Q: What surface of the target does the binder cover?

A: The binder, a nanobody, covers a largely nonpolar helical face and an adjoining loop of an antibiotic biosynthesis monooxygenase from Actinomycetota. The structures and binding effects are all computed, so they may be mistaken.

Q: These are the sequences, each numbered sequentially rather than by an antibody scheme.

Target: MIVVTEHRAGDDFLAPATQLLEVLAAAEGFISGQVGRSPDEPDIWIVSTRWRDVGSMRRGFGSFDAKVAAAPVMLSASDRVSAYEVLVQATPGELVDRSSDRA

Starting binder: QVQLQESGGGLVQPGGSLRLSCAASGDVDSIYFEGWYRQSPGKQRELVATIVGDDYTNHVYSVKGRFTISRENAKNAWYLQMNSLKPEDTGVYYCHAFSLTFGHSWGQGTQVTVSS

Backbone model:
């Protein structure tokens, strides 16, 4: 599973977004996460996380500590869909079909 | 999916009060945030209040101290108590839920009119 949110915010976004990733990174089934900012539109940010499955993502985000950390971050999230199945994944020299993420 | 239905809107005089209700059905356990938005004539939809966790709430500065959001978990419902209403509070009020799995869900909207 991938969760990606887009935000319009100032430079003060980085600290709460970092805190959210720190909390989520301790959760079972967390794979990776990133906070990014557009170099051409520096008030546009993303928060991206990768999870083993839907269950681990829901438990990770659903913890009390995660919800407290997420509150200052997710209020600025755009109206876009945030959760995605991973259907294809590539690593250096390799391409993998991930159609089983729904399981 | 999450389905939302608002109630409790209406016409009220300045200084009056209204209580809006939102009933949620469907995949209610997937809800990550609950809240209320409003849309005034000629404006974009704006956040009014949201609730995260048992004791954590956020309110937009323009309504802080006048509006209170609350949640009743046994009924899968949340409420907006609106006090000291002003003509500028006039608009369509939407209940909102955000699910990381299913995305944003919106009610149909309920009209609130504050007129002198």

The first candidate carries binder substitutions I31F/V52N/L100Y. I31 has no steady contact, V52 rests on the target's K67 and A71, and L100 meets its F61 and forms a backbone hydrogen bond with its A83. What happens?

A: It ranks worse than the start, and no reliable pose emerges. Polar asparagine or bulky tyrosine may disturb the nonpolar contacts, but the three effects can't be separated.

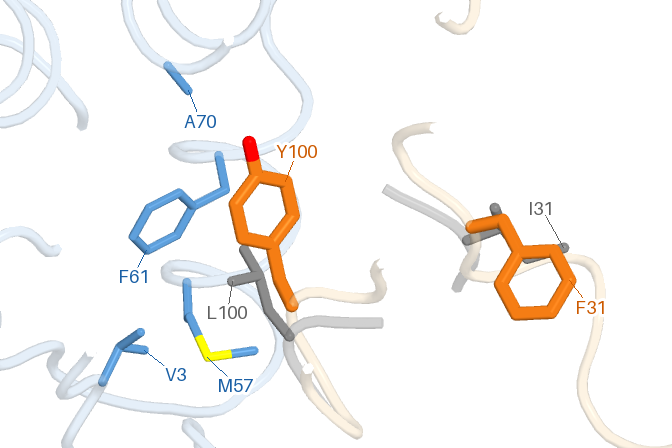
Binder substitutions L100Y and I31F near target F61 and A70, with old side chains gray, new ones orange and target residues blue. Here and below, any dashes link polar atoms that lie close in one sampled model; the discussion ignores those that don't recur across predictions.

Q: What about V52T/Y56D? V52 touches target K67 and A71, while Y56 has no lasting partner.

A: The ranking is essentially unchanged, so the start remains the working design. T52 only grazes K67, and D56 finds no partner. Threonine's resemblance to valine in shape may make it tolerable.

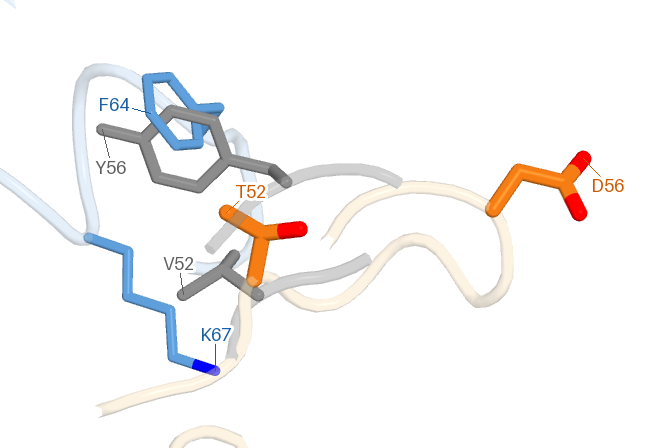
V52T and Y56D near target F64 and K67, with the old binder overlaid on the new pose.

Q: And Y32M/F102R? Y32, in CDR1, lies against target F61, K67 and A70 and hydrogen-bonds to F61's backbone and to K67. F102, in CDR3, has no steady contact.

A: This scores far above the start and becomes the working design. M32 keeps the packing on F61 and K67 without the hydrogen bonds, and R102 makes no steady contact. Binder V52 and Y56 gain target F64, while L100 gains target V3 and loses its bond to A83. Flexible methionine may let the surfaces settle together, though R102 could also contribute.

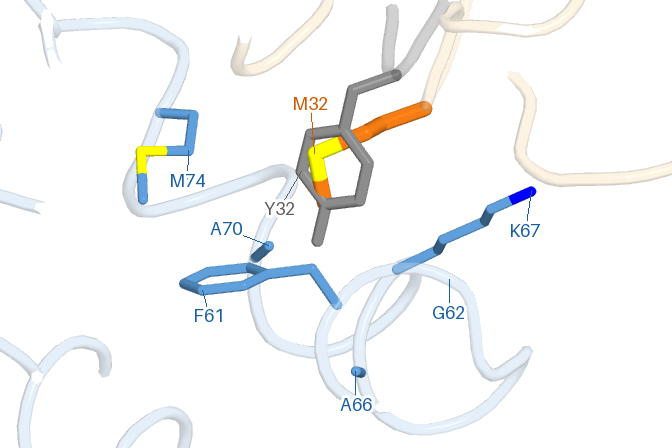
Y32M beside target F61, K67 and A70.

Q: How does F33S/T50V/Y56R fare? F33 covers target A71, M74 and L75, T50 brushes L75, and Y56 sits on F64 and V68.

A: It ranks far worse, with no dependable placement. Serine probably leaves F33's hydrophobic patch uncovered, although the other substitutions may share the blame.

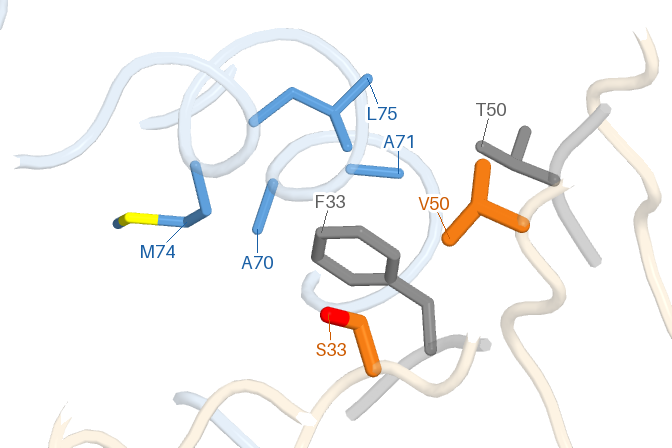
F33S and T50V near target A71, M74 and L75.

Q: What does M32W do, given that M32 nestles against target F61 and K67?

A: It is predicted to diminish binding sharply, and the pose becomes uncertain. Tryptophan is rigid and larger even than the original tyrosine, so it likely overfills this space.

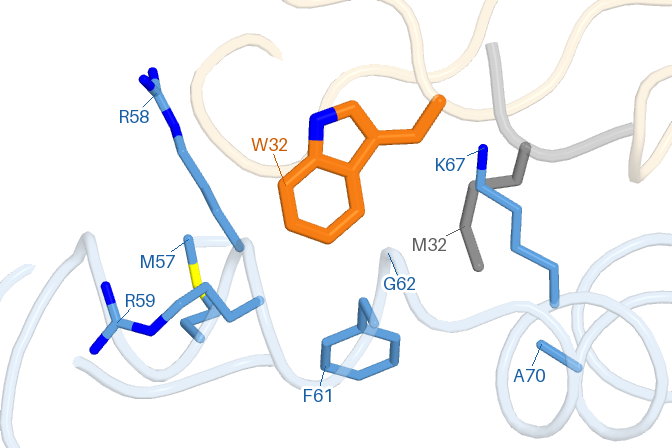
M32W among target R58, F61 and K67.

Q: Next is F33W/L100Y. F33 lies on target A71, M74 and L75, while L100 touches V3 and F61 and hydrogen-bonds through its backbone to S82.

A: The pair scores far below the working design, without a convincing complex. Both side chains grow, so crowding at either site is plausible.

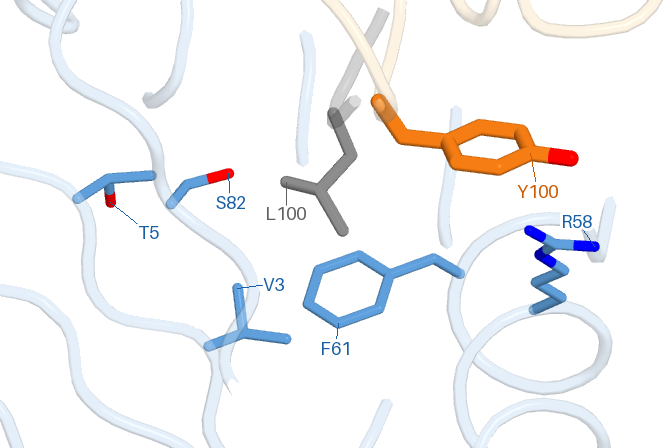
L100Y near target V3, F61 and S82, overlaid on the earlier design's pose.

Q: And F98L, in CDR3, where the ring rests against target M74 and A77?

A: That ranks far worse, and the binder has no settled position. Leucine is hydrophobic too, which suggests that the ring's size and flat shape matter.

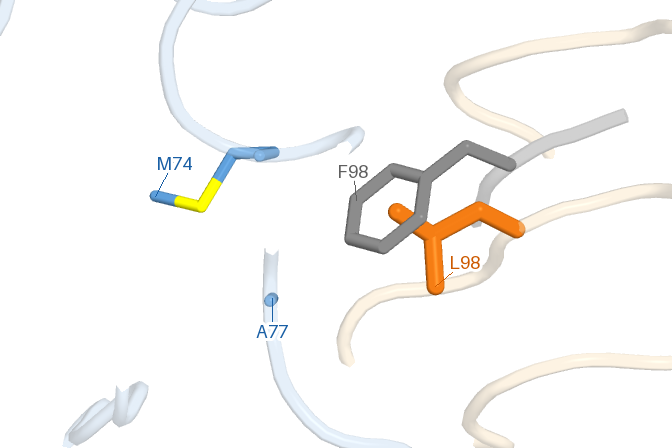
F98L beside target M74 and A77.

Q: What about V52L/F98L? V52 contacts target F64, K67 and V68, and F98 contacts M74 and A77.

A: Binding is predicted to diminish greatly, with no trustworthy pose. F98L does that by itself, so little can be learned about leucine at 52.

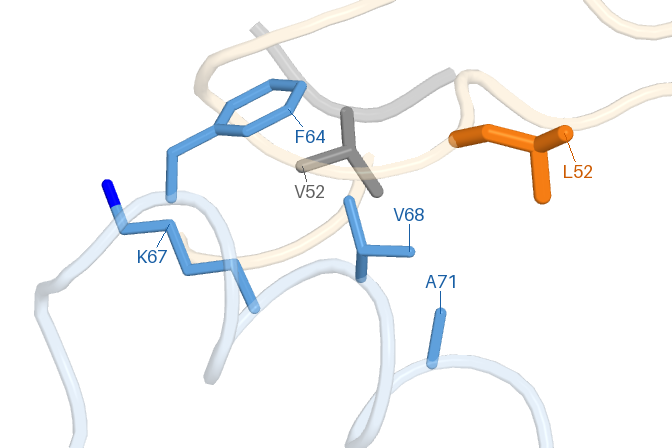
V52L near target F64, K67 and V68, overlaid on the earlier design's pose.

Q: How about Y56Q, in CDR2, where tyrosine leans on target F64 and V68?

A: It ranks better and becomes the working design. Q56 has no steady contact, but binder D54 and T57 now reach target F64, and G53's backbone hydrogen-bonds to K67. Removing the ring may let its neighbors approach the helix.

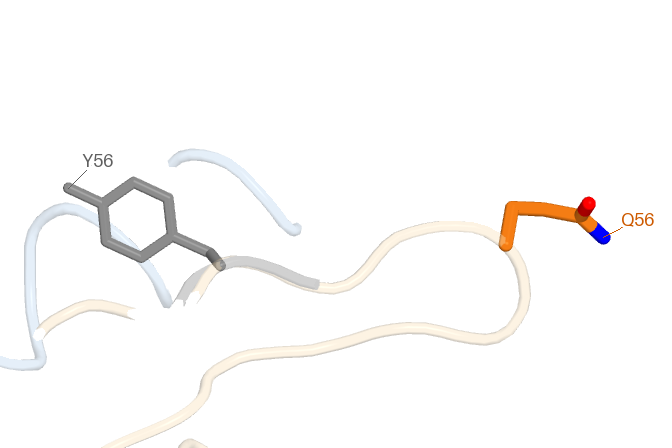
Y56Q, with the old binder overlaid on the new pose and no target residue near enough to draw.

Q: What follows from F33L/D54A/F98M? F33 covers target A71, M74 and L75, D54 touches F64, and F98 meets M74 and A77.

A: The candidate scores far below the working design, and its placement is unresolved. Losing both rings around M74 is a likely cause, though D54A's share is unknown.

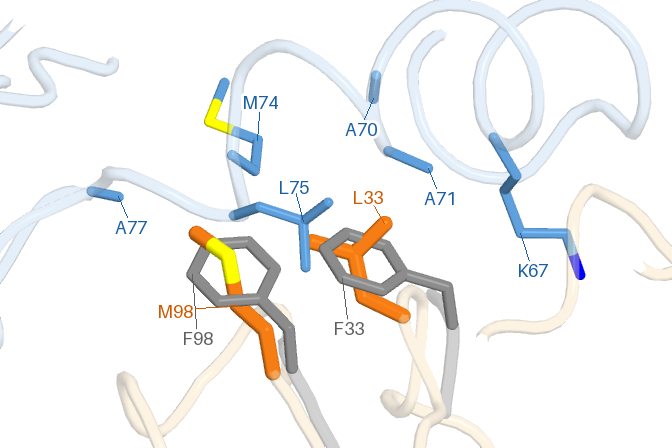
F33L and F98M around target M74, overlaid on the earlier design's pose.

Q: Then V52L/L100R? V52 sits against target F64, K67 and V68, and L100 against V3 and F61, with a backbone bond to S82.

A: It ranks much worse and yields no credible pose. Arginine brings charge to a nonpolar contact, and leucine may crowd position 52. Either could be responsible.

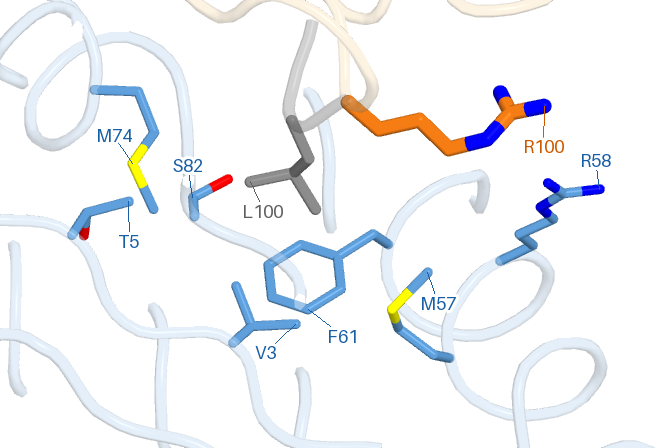
L100R near target V3, R58 and F61, overlaid on the earlier design's pose.

Q: What of I31K/G53A/L100V? I31 grazes target K67, G53's backbone bonds to that lysine, and L100 contacts V3, F61 and S82.

A: Together they are predicted to diminish binding substantially. K31 still grazes K67, A53 loses the hydrogen bond, and V100 keeps F61 and S82 but misses V3. The binder's framework Y61 also leaves target P72 and L75. An added methyl at 53 or a shorter reach at 100 may unsettle the fit.

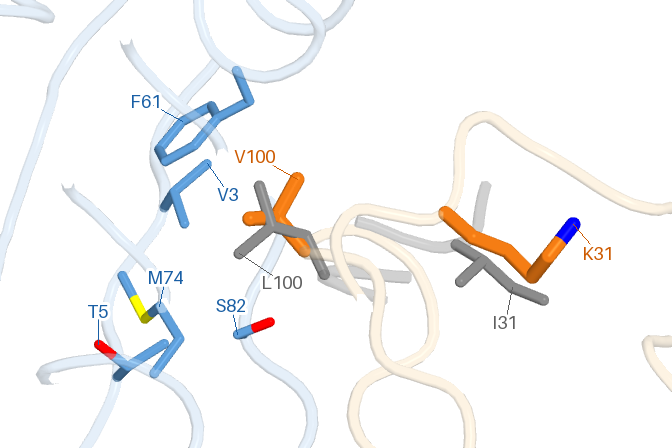
L100V and I31K, with target V3, F61 and S82.

Q: And F98Y/S99V/T101A, all in CDR3? F98 touches target M74 and A77, while the other two lack steady contacts.

A: This scores above the working design and replaces it. Y98 keeps both contacts, and V99 has none. A101 rests on target A83 and forms a backbone-to-backbone hydrogen bond with S82. Binder L100 gives up V3 and S82 for target R58, which also hydrogen-bonds to binder S30. CDR3 seems to seat better with its ring preserved, but no single substitution can be credited.

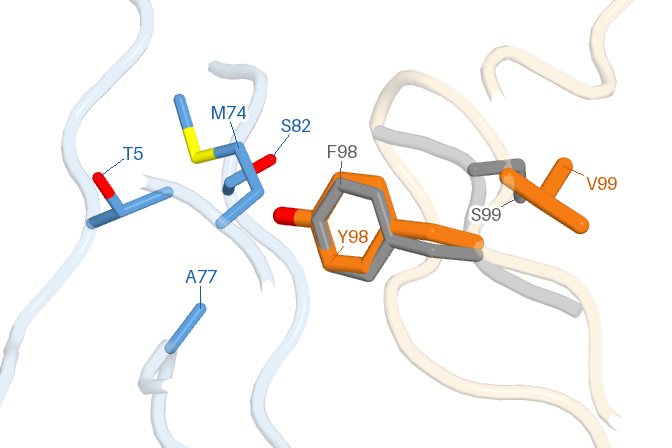
F98Y and S99V near target M74, A77 and S82.

Q: What does F33I do to a position covering target A71, M74 and L75?

A: It ranks far worse. I33 keeps A71 and L75 but misses M74. Other contacts shift: binder M32 loses target K67 and V52 loses F64, while I31 gains a backbone bond to K67. Branched isoleucine apparently can't span the patch as phenylalanine does.

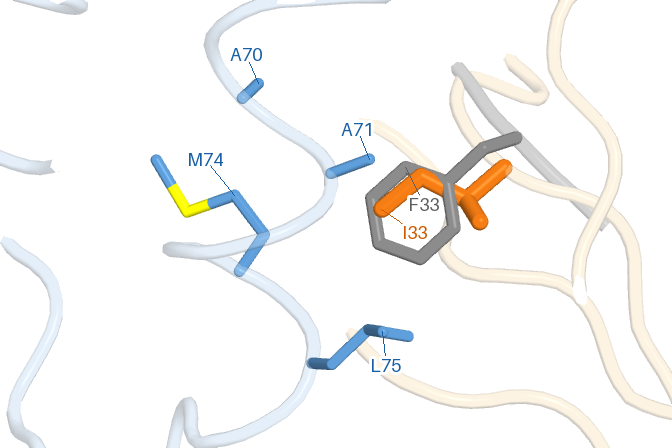
F33I facing target A71, M74 and L75.

Q: How does E34M/A101G compare? E34 has no steady contact, while A101 touches target A83 and bonds to S82's backbone.

A: It scores below the working design. M34 finds no partner, and G101 keeps the bond but loses A83. Binder M32 and G53 also lose target K67, and F64 trades binder V52 for Q56. The missing methyl or a looser loop may matter, though E34M could too.

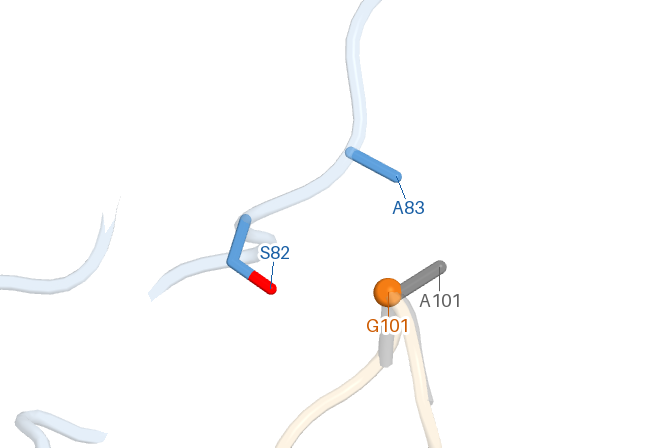
A101G beside target S82 and A83.

Q: What about F33Y/G53M? F33 rests on target A71, M74 and L75, and G53's backbone bonds to K67.

A: A steep drop in binding is predicted, with the pose in doubt. The hydroxyl may suit the nonpolar patch poorly, or methionine may not fit where glycine sat.

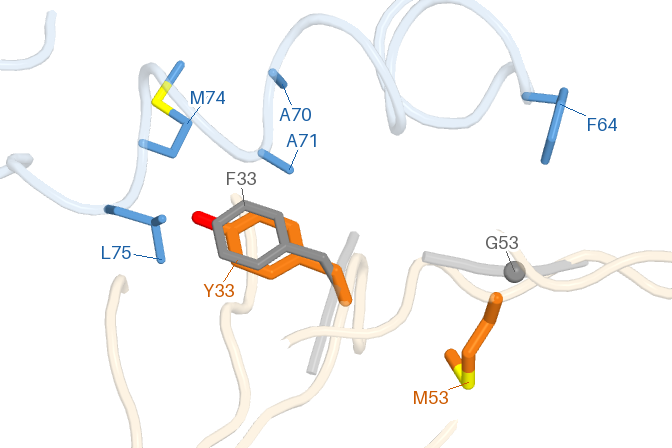
F33Y and G53M near target F64, A71 and M74.

Q: And D54V/T57L/Y98G? Binder D54 and T57 both touch target F64, and Y98 meets M74 and A77.

A: It ranks far worse, with no clear docking arrangement. Glycine removes the ring at 98, which could explain the result whatever the CDR2 substitutions do.

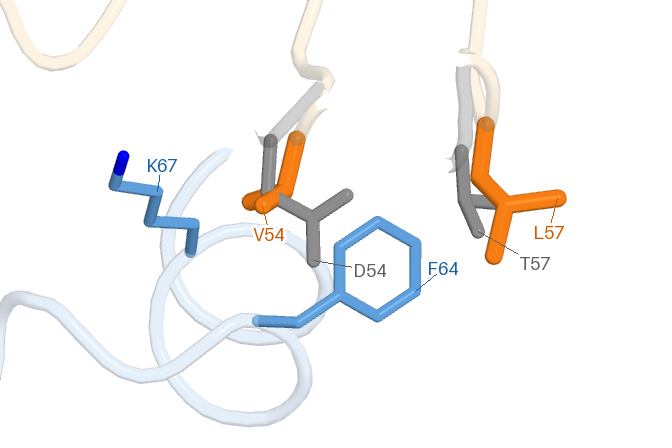
D54V and T57L near target F64 and K67.

Q: How does Y98I/L100M fare? Y98 lies against target M74 and A77, and L100 against R58 and F61.

A: It scores far below the working design and lacks a reliable pose. Losing the ring is again the likely reason, so methionine at 100 can't be judged separately.

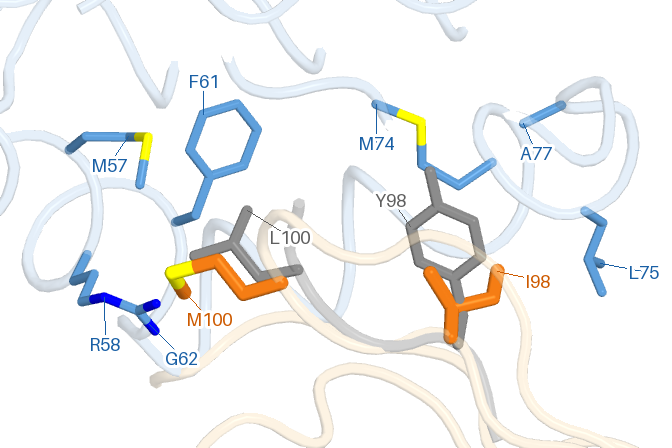
L100M and Y98I near target R58, F61 and M74, overlaid on the earlier design's pose.

Q: Which design is best overall?

A: The one carrying Y32M/Y56Q/F98Y/S99V/T101A/F102R. It ranks far better than the start, and its interface is predicted with confidence.

Final binder: QVQLQESGGGLVQPGGSLRLSCAASGDVDSIMFEGWYRQSPGKQRELVATIVGDDQTNHVYSVKGRFTISRENAKNAWYLQMNSLKPEDTGVYYCHAYVLARGHSWGQGTQVTVSS

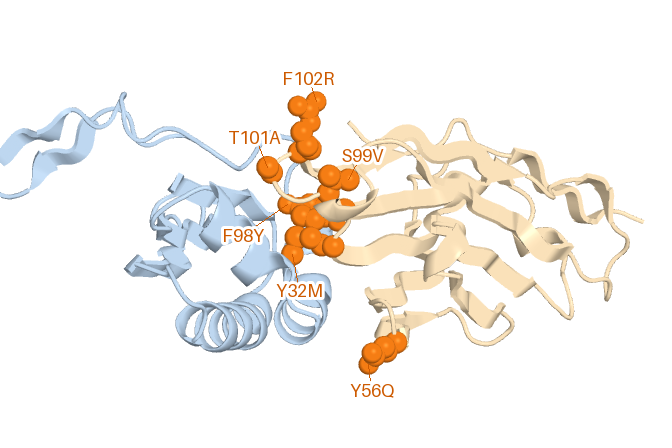
The whole final complex, target pale blue and binder pale orange, with side chains that differ from the start as orange spheres.

Q: What does this target want from a binder?

A: The predictions favor two binder rings around the target's M74: phenylalanine at 33, and phenylalanine or tyrosine at 98. Replacing either with an aliphatic side chain is costly even as a lone substitution. Against target F61, they favor flexible methionine at 32 and leucine at 100, though 100 never changes alone.

Along the target's F64, K67 and V68, the preferred CDR2 has compact valine at 52, glycine at 53 and glutamine rather than tyrosine at 56, with D54, T57 and H59 touching F64. Binder L47 and Y61 cover target L75. In the target's loop, binder A101 bonds to S82's backbone and H104 to A77's.

The predictions argue against tryptophan at 32, any tested replacement of F33 and loss of the ring at 98. More tentatively, they discourage a side chain at 53 and bulk or charge at 100.